The target was Immunity protein 50 from Sphingomonadales, with this sequence: MSGEKHPKLENVDLDTSYVLGVIYDDVSLTLEMDFHLLEGHPRFEHTDAEEGCYRKGFIRFSDMEDLRLKKTRAADSADLDLSVIESATLDGEYFHMLGGWGEIELTASSIRIAID

The starting binder was this nanobody, numbered sequentially along its chain: EVQLVESGGGLVQPGGSLRLSCAASGRTSSLLLEAWYRQAPGKGRELVAGIDFSGDTYYADSVKGRFTISRDNAKNTLYLQMNSLRPEDTAVYYCAASNKIPLGGNPFAESEMKYWGQGTLVTVSS

The predicted pose of the binder on its target:
Amino acid sequence: MSGEKHPKLENVDLDTSYVLGVIYDDVSLTLEMDFHLLEGHPRFEHTDAEEGCYRKGFIRFSDMEDLRLKKTRAADSADLDLSVIESATLDGEYFHMLGGWGEIELTASSIRIAID
Amino acid sequence: EVQLVESGGGLVQPGGSLRLSCAASGRTSSLLLEAWYRQAPGKGRELVAGIDFSGDTYYADSVKGRFTISRDNAKNTLYLQMNSLRPEDTAVYYCAASNKIPLGGNPFAESEMKYWGQGTLVTVSS
């Protein structure tokens, strides 16, 4: 059961969001996202679509420690949608995500979240 | 910034072997994808082989069983070992790399590669 959420993730359901890309440079890891917005989010728009409200954006981690990237082996991922998130937790400086492409775990003292 | 320099091209007889090298310099620790492409005269550039940061490999059907992509992390060098060469393998071979993995498509699509070498010519001729 999660405690406090990052302010930018209020009324965002990460577990039903999608990860569209992983970008790494020596100083940061950026997750390109399609965020699932819930009613109450400032960017929420009512839609006729049954899937809900989604908005592109990113999560960028900087000043990272203990970064671990583990990709699902190709043999195990043949039928998986790699963009699907099974679980995602951002708790303070700690981030953990598990999904079709694999697992991401890190601690970062600088986390920037942008939703378009 | 990453710079890529290919070497090892040349003239070889059908059935022969050749090993291409791609030396990477710059911020190479951030590379997630590395690949070899080739472009034959009058044709478009096509993927030959790819390798990602976890060591998973991909090969075009036309080269499976004959070519092997590998990486020496200590030397920051990507290799393409080409065996049983055929005249249709004649092309300019390019090394490419990216610091991004797109999760919604083919990660080795040419448009996804950020860094490119200038190429090395391989000619297979009797």

All structures and shifts in binding described here are computed predictions, not laboratory observations.

The first trial changed binder Ser54 to Asp and Pro102 to Val, and predicted affinity stayed about level. In CDR2, Asp54 lay against target Lys71 as serine had, adding a hydrogen bond to its backbone. In CDR3, valine only grazed target Leu20 and Gly21, as proline did. Neither change was kept.

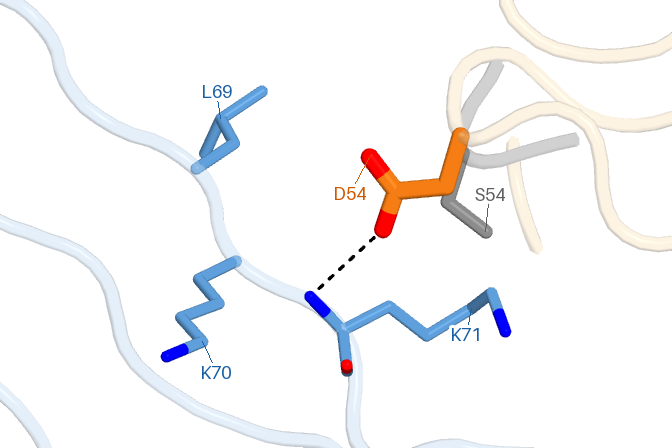
Binder Ser54 to Asp, with the old side chain gray, the new one orange, and target Leu69, Lys70 and Lys71 blue. Throughout, dashed lines are the polar contacts of just the one model drawn; some don't hold up in repeat predictions, and the text doesn't count them.

Changing Ser29 to Lys and Phe53 to Tyr in the starting binder gave a predicted loss. Ser29, in CDR1, had hydrogen-bonded to target Asp26, while Phe53, in CDR2, rested on target Leu69 and Trp101. The variant could not be placed reliably, but a lost hydrogen bond or a hydroxyl on that hydrophobic patch could have been responsible.

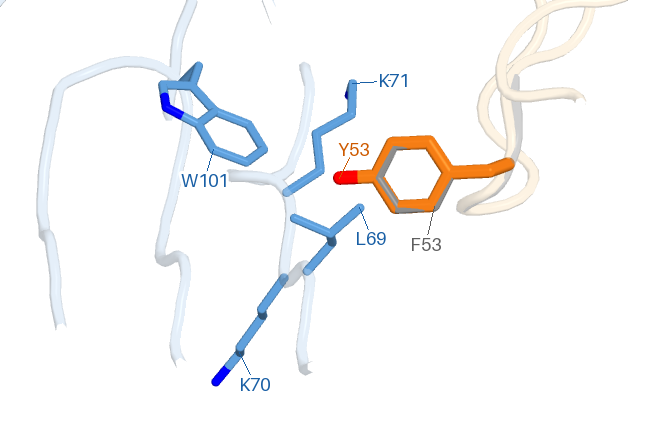
Binder Phe53 to Tyr, near target Leu69, Lys71 and Trp101.

Ser30 to Trp with Leu103 to Tyr was far inferior by the score. Binder Ser30 had sat against target Tyr24 and Asp25, and Leu103, in CDR3, had nestled among target Val19, Leu20, Leu82 and Trp101. No dependable complex emerged; either aromatic ring may have been too large for its site.

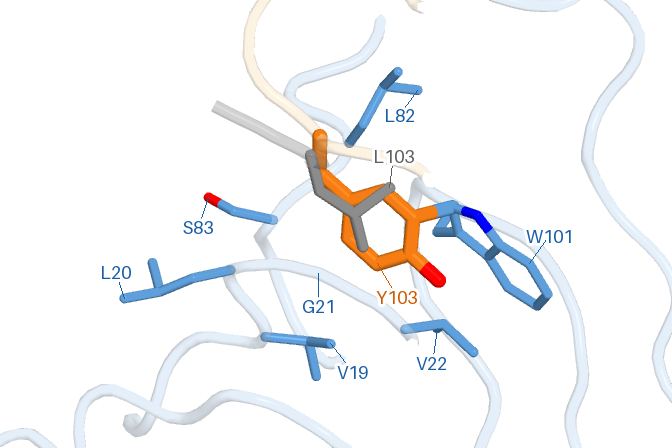
Binder Leu103 to Tyr, among target Val19, Leu20, Leu82 and Trp101.

Next came Ile101 to Pro and Gly104 to Ser in CDR3, a large predicted loss. Ile101 had made a main-chain hydrogen bond with target Val22, on a strand, whereas Gly104 merely brushed target Leu20. Proline lacks an amide hydrogen and restricts the backbone, so it was the likelier culprit, although the variant's binding mode was unresolved.

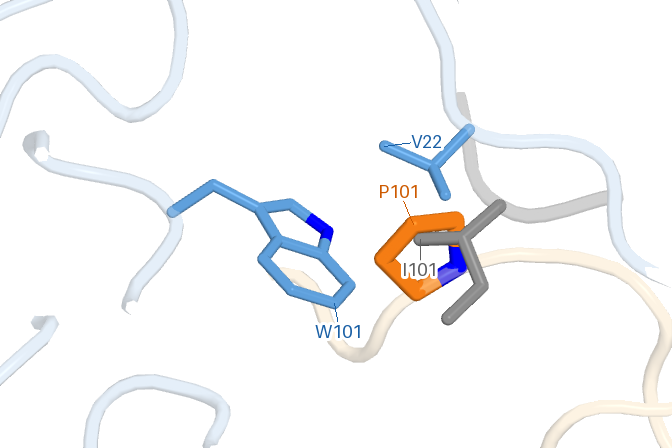
Binder Ile101 to Pro, beside target Val22 and Trp101.

Ser54 to Thr together with Asn99 to Phe was expected to reduce affinity sharply. Binder Ser54 had touched target Lys71, and Asn99, in CDR3, had bonded to the backbone of target Tyr24 through both main chain and side chain. A phenyl ring cannot make that side-chain bond, but without a trustworthy model the blame stayed unassigned.

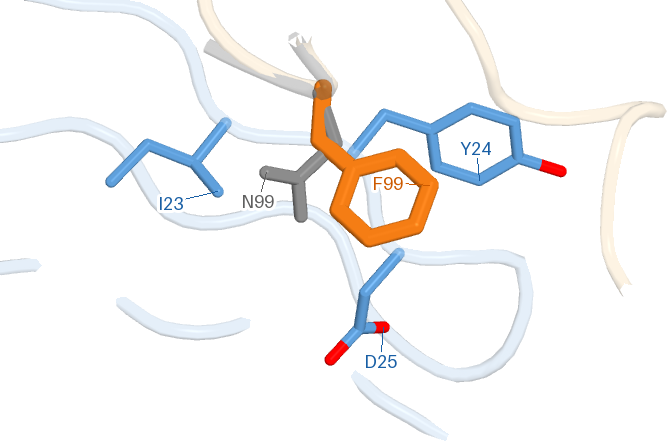
Binder Asn99 to Phe, by target Ile23, Tyr24 and Asp25.

Pairing Asp52 to Ser with Leu103 to Phe produced a large predicted loss. Binder Asp52, in CDR2, had formed a salt bridge with target Lys71, which serine cannot do. Phenylalanine kept position 103 hydrophobic, though its flat ring may have fitted less well than leucine. The variant's placement was too uncertain to tell.

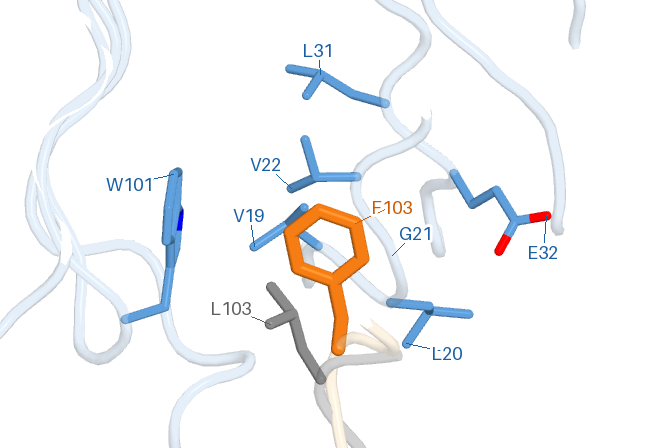
Binder Leu103 to Phe, overlaid on the earlier design's pose, with target Val19, Leu20, Val22 and Trp101.

Lys100 to Arg, alone in CDR3, brought a predicted gain. Lysine had lain on target Ile23 and formed a salt bridge with Glu32. Arginine did both and also packed against Glu32, probably helped by its broad guanidinium group. This became the best design so far.

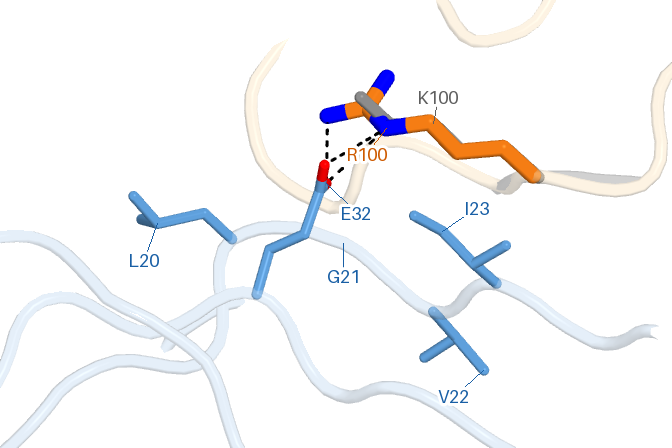
Binder Lys100 to Arg, with target Ile23 and Glu32.

On that Arg100 design, Asn99 to Arg was far inferior by the score. The binder's asparagine had leaned on target Tyr24 and bonded to its backbone, and with arginine there was no convincing arrangement of the complex. This lone change suggested that the reach and geometry of the short amide mattered.

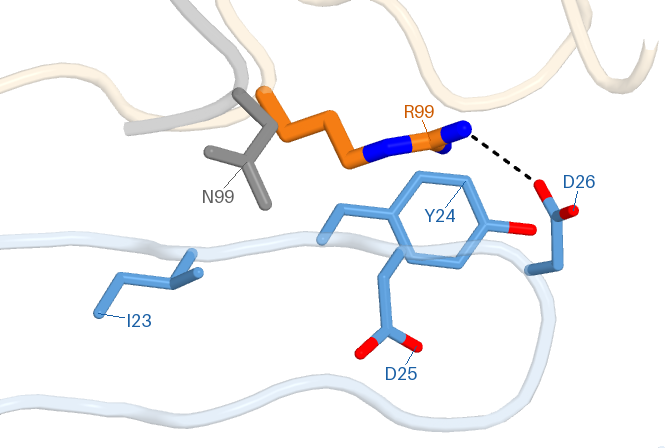
Binder Asn99 to Arg, alongside target Ile23 through Asp26.

Ser54 to Phe plus Asn99 to Ser was expected to reduce affinity greatly. The new contacts could not be established. Serine may have been too short to reproduce asparagine's bond to target Tyr24, or phenylalanine may have crowded CDR2 beside target Lys71.

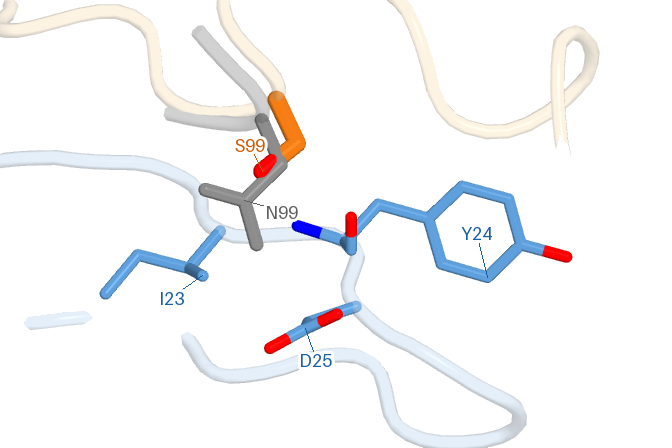
Binder Asn99 to Ser, near target Ile23, Tyr24 and Asp25.

Ser30 to Thr and Gly104 to Val together gave a large predicted gain. Binder Thr30 still lay against target Tyr24 and Asp25, and packed on Asp26 where serine had made a backbone hydrogen bond. Val104 only skimmed target Leu20 and Ser83. These modest differences hardly explained the gain; the beta-branched residues may have steadied their loops, but neither was tested alone. Both joined Arg100 in the best design so far.

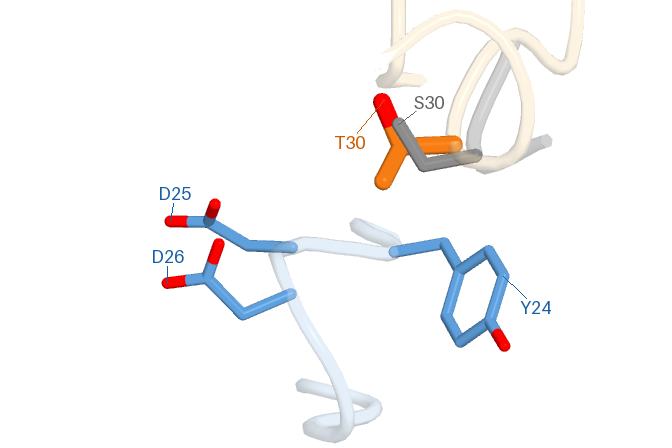
Binder Ser30 to Thr, against target Tyr24, Asp25 and Asp26.

From there, Arg100 to Glu was far inferior by the score. Glutamate still touched target Ile23 but lost the packing and salt bridge with Glu32, whose like charge presumably repelled it. Added contact between binder Asn99 and target Tyr24 did not compensate.

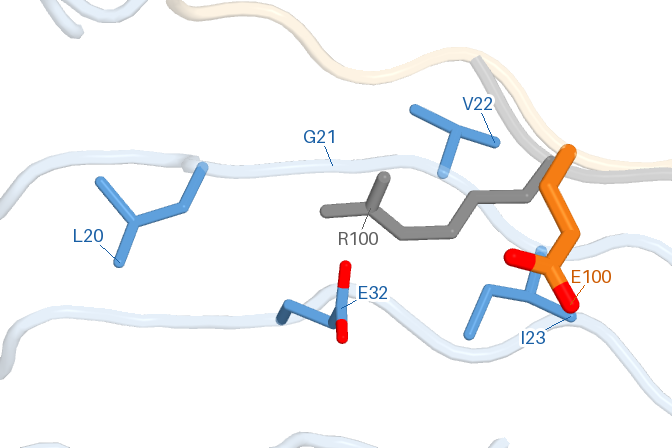
Binder Arg100 to Glu, with target Ile23 and Glu32.

In CDR2, Ser54 to Leu and Asp56 to Tyr led to a large predicted loss. Asp56 had made a salt bridge with target Lys71 and a hydrogen bond to the backbone of Ala74; tyrosine scarcely reached Lys71 and Thr72. Leu54 contacted target Lys70 as well as Lys71, but binder Asp52 also lost its salt bridge. Dismantling the acidic grip on Lys71 was the probable cost.

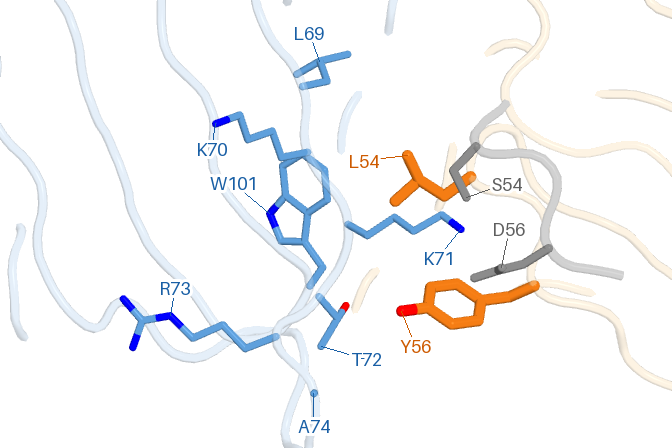
Binder Asp56 to Tyr and Ser54 to Leu, around target Lys70, Lys71, Thr72 and Ala74.

Thr30 to Val with Asn99 to Trp was expected to reduce affinity. Val30, lacking threonine's hydroxyl, retained only target Asp25, and Trp99 traded the hydrogen bonds to target Tyr24 for packing on Ile23. Binder Arg27 lost its salt bridge to target Asp26. Binder Leu32, Asp56 and Leu103 gained packing, which apparently could not replace the polar contacts.

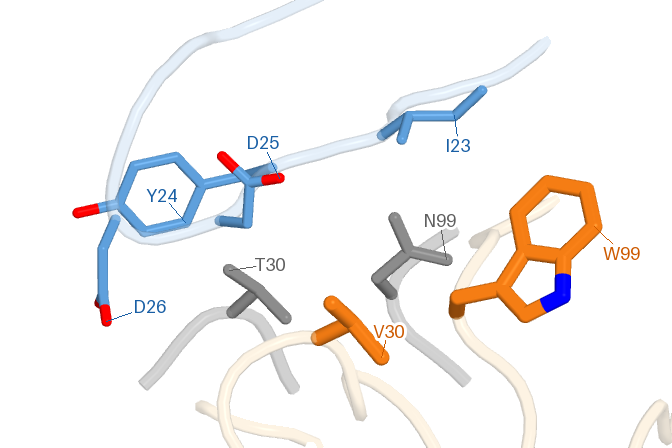
Binder Asn99 to Trp and Thr30 to Val, along target Ile23 through Asp26.

By itself, Ser54 to Thr was inferior by the score. Both binder residues rested against target Lys71, so the contacts did not explain the difference. Since aspartate had been tolerated, branching close to the backbone may have been the difficulty.

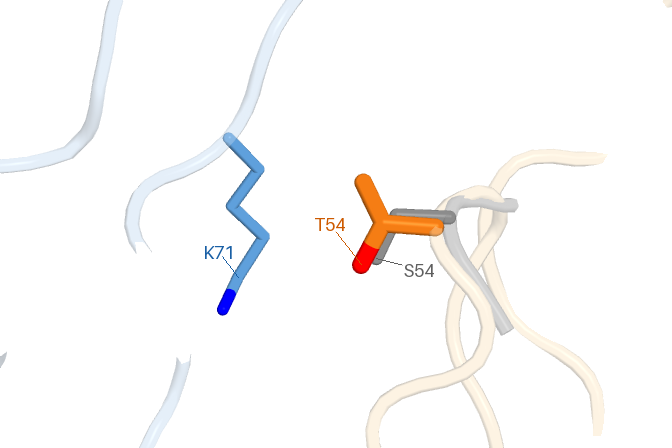
Binder Ser54 to Thr, next to target Lys71.

Changing Arg100 to Asn caused a large predicted loss. The binder's shorter, neutral side chain stayed on target Ile23 but no longer engaged Glu32. Giving up that interaction thus seemed costly even without charge repulsion.

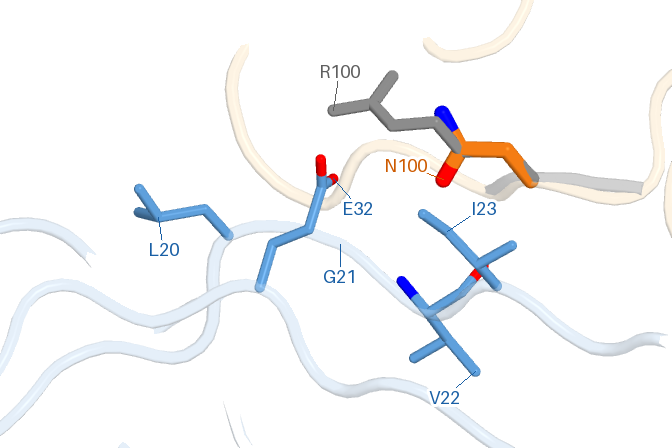
Binder Arg100 to Asn, near target Ile23 and Glu32.

Tyr58 to Arg combined with Arg100 to Tyr was expected to reduce affinity. In CDR2, Tyr58 had only glanced off target Lys71 and Ala74, and arginine found no lasting partner. Binder Tyr100 lay across target Gly21, Ile23 and Glu32 and hydrogen-bonded to the glutamate, perhaps a partial substitute for the salt bridge.

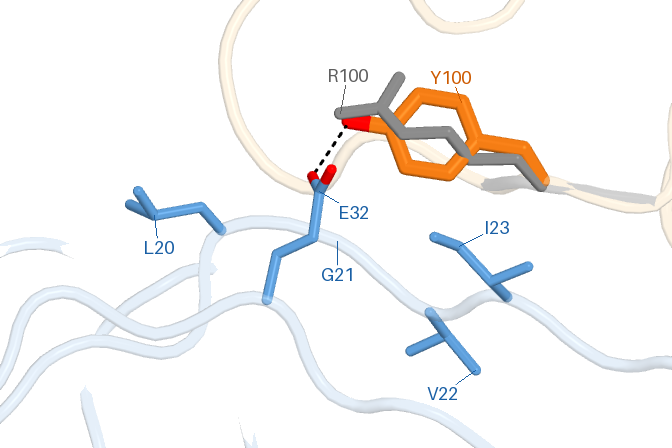
Binder Arg100 to Tyr, with target Gly21, Ile23 and Glu32.

With Arg100 to Ile and Leu103 to Trp, the binder was far inferior by the score. It had no well-defined position on the target. Isoleucine could not pair with the charge of target Glu32, and tryptophan may have overfilled leucine's hydrophobic site; either might have sufficed.

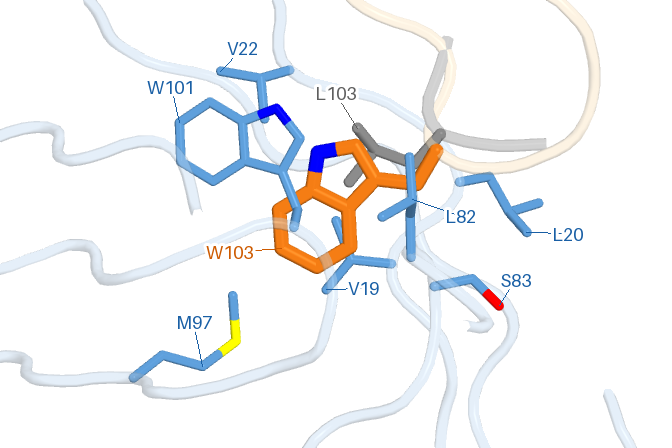
Binder Leu103 to Trp, among target Val19, Leu20, Leu82 and Trp101.

Tyr58 to Glu left predicted affinity essentially unchanged. The binder's faint contacts from this position to target Lys71 and Ala74 disappeared, and glutamate formed no steady salt bridge with the lysine. The position appeared peripheral, and the change was not kept.

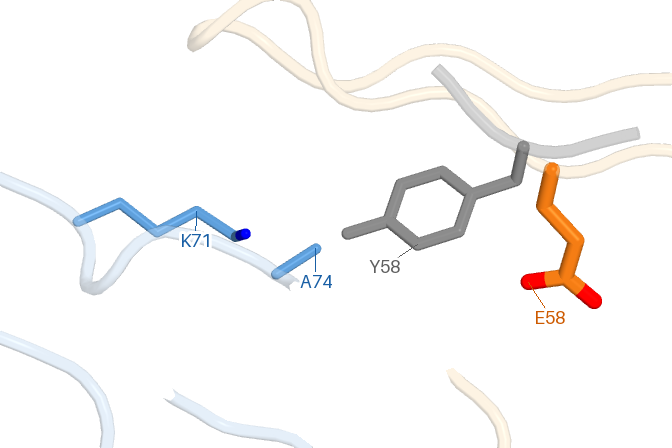
Binder Tyr58 to Glu, near target Lys71 and Ala74.

The best design overall carried Ser30 to Thr, Lys100 to Arg and Gly104 to Val. It showed a large predicted gain over the start, with an interface modelled at moderate confidence.

Its sequence was: EVQLVESGGGLVQPGGSLRLSCAASGRTSTLLLEAWYRQAPGKGRELVAGIDFSGDTYYADSVKGRFTISRDNAKNTLYLQMNSLRPEDTAVYYCAASNRIPLVGNPFAESEMKYWGQGTLVTVSS

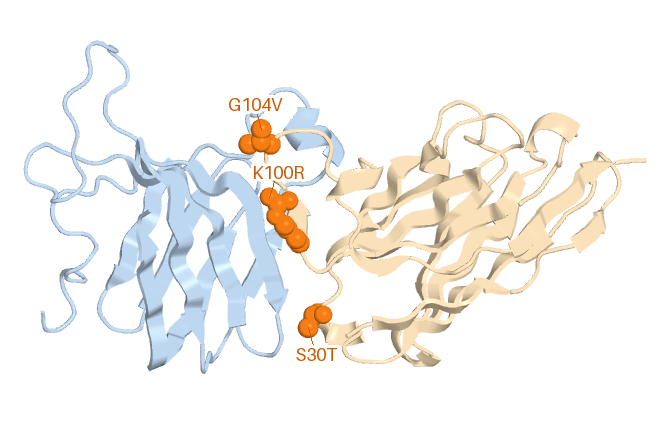
The final complex, with the target pale blue, the binder pale orange and the changed side chains as orange spheres.

The predictions favored a binder whose CDR3 ran along the target's strand, with the backbones of Asn99, Ile101 and Leu103 bonded to target Tyr24, Val22 and Leu20. Binder position 99 did best with asparagine's short amide, and 100 with a long, positive arginine reaching target Glu32. Leucine at 103 suited the hydrophobic site around target Val19, Leu20, Leu82 and Trp101. In CDR2, acidic Asp52 and Asp56 held target Lys71, with Phe53 on target Leu69 and a small serine at 54. In CDR1, Arg27 paired with target Asp26, Leu32 covered target Tyr24, and Thr30 was favored jointly with Val104 in CDR3.

The predictions argued against removing the positive charge at binder position 100, replacing Asn99, or putting threonine at 54. Proline at 101, aromatic rings at 103 and loss of either aspartate at 52 or 56 also looked best avoided, although each was tried only alongside another change.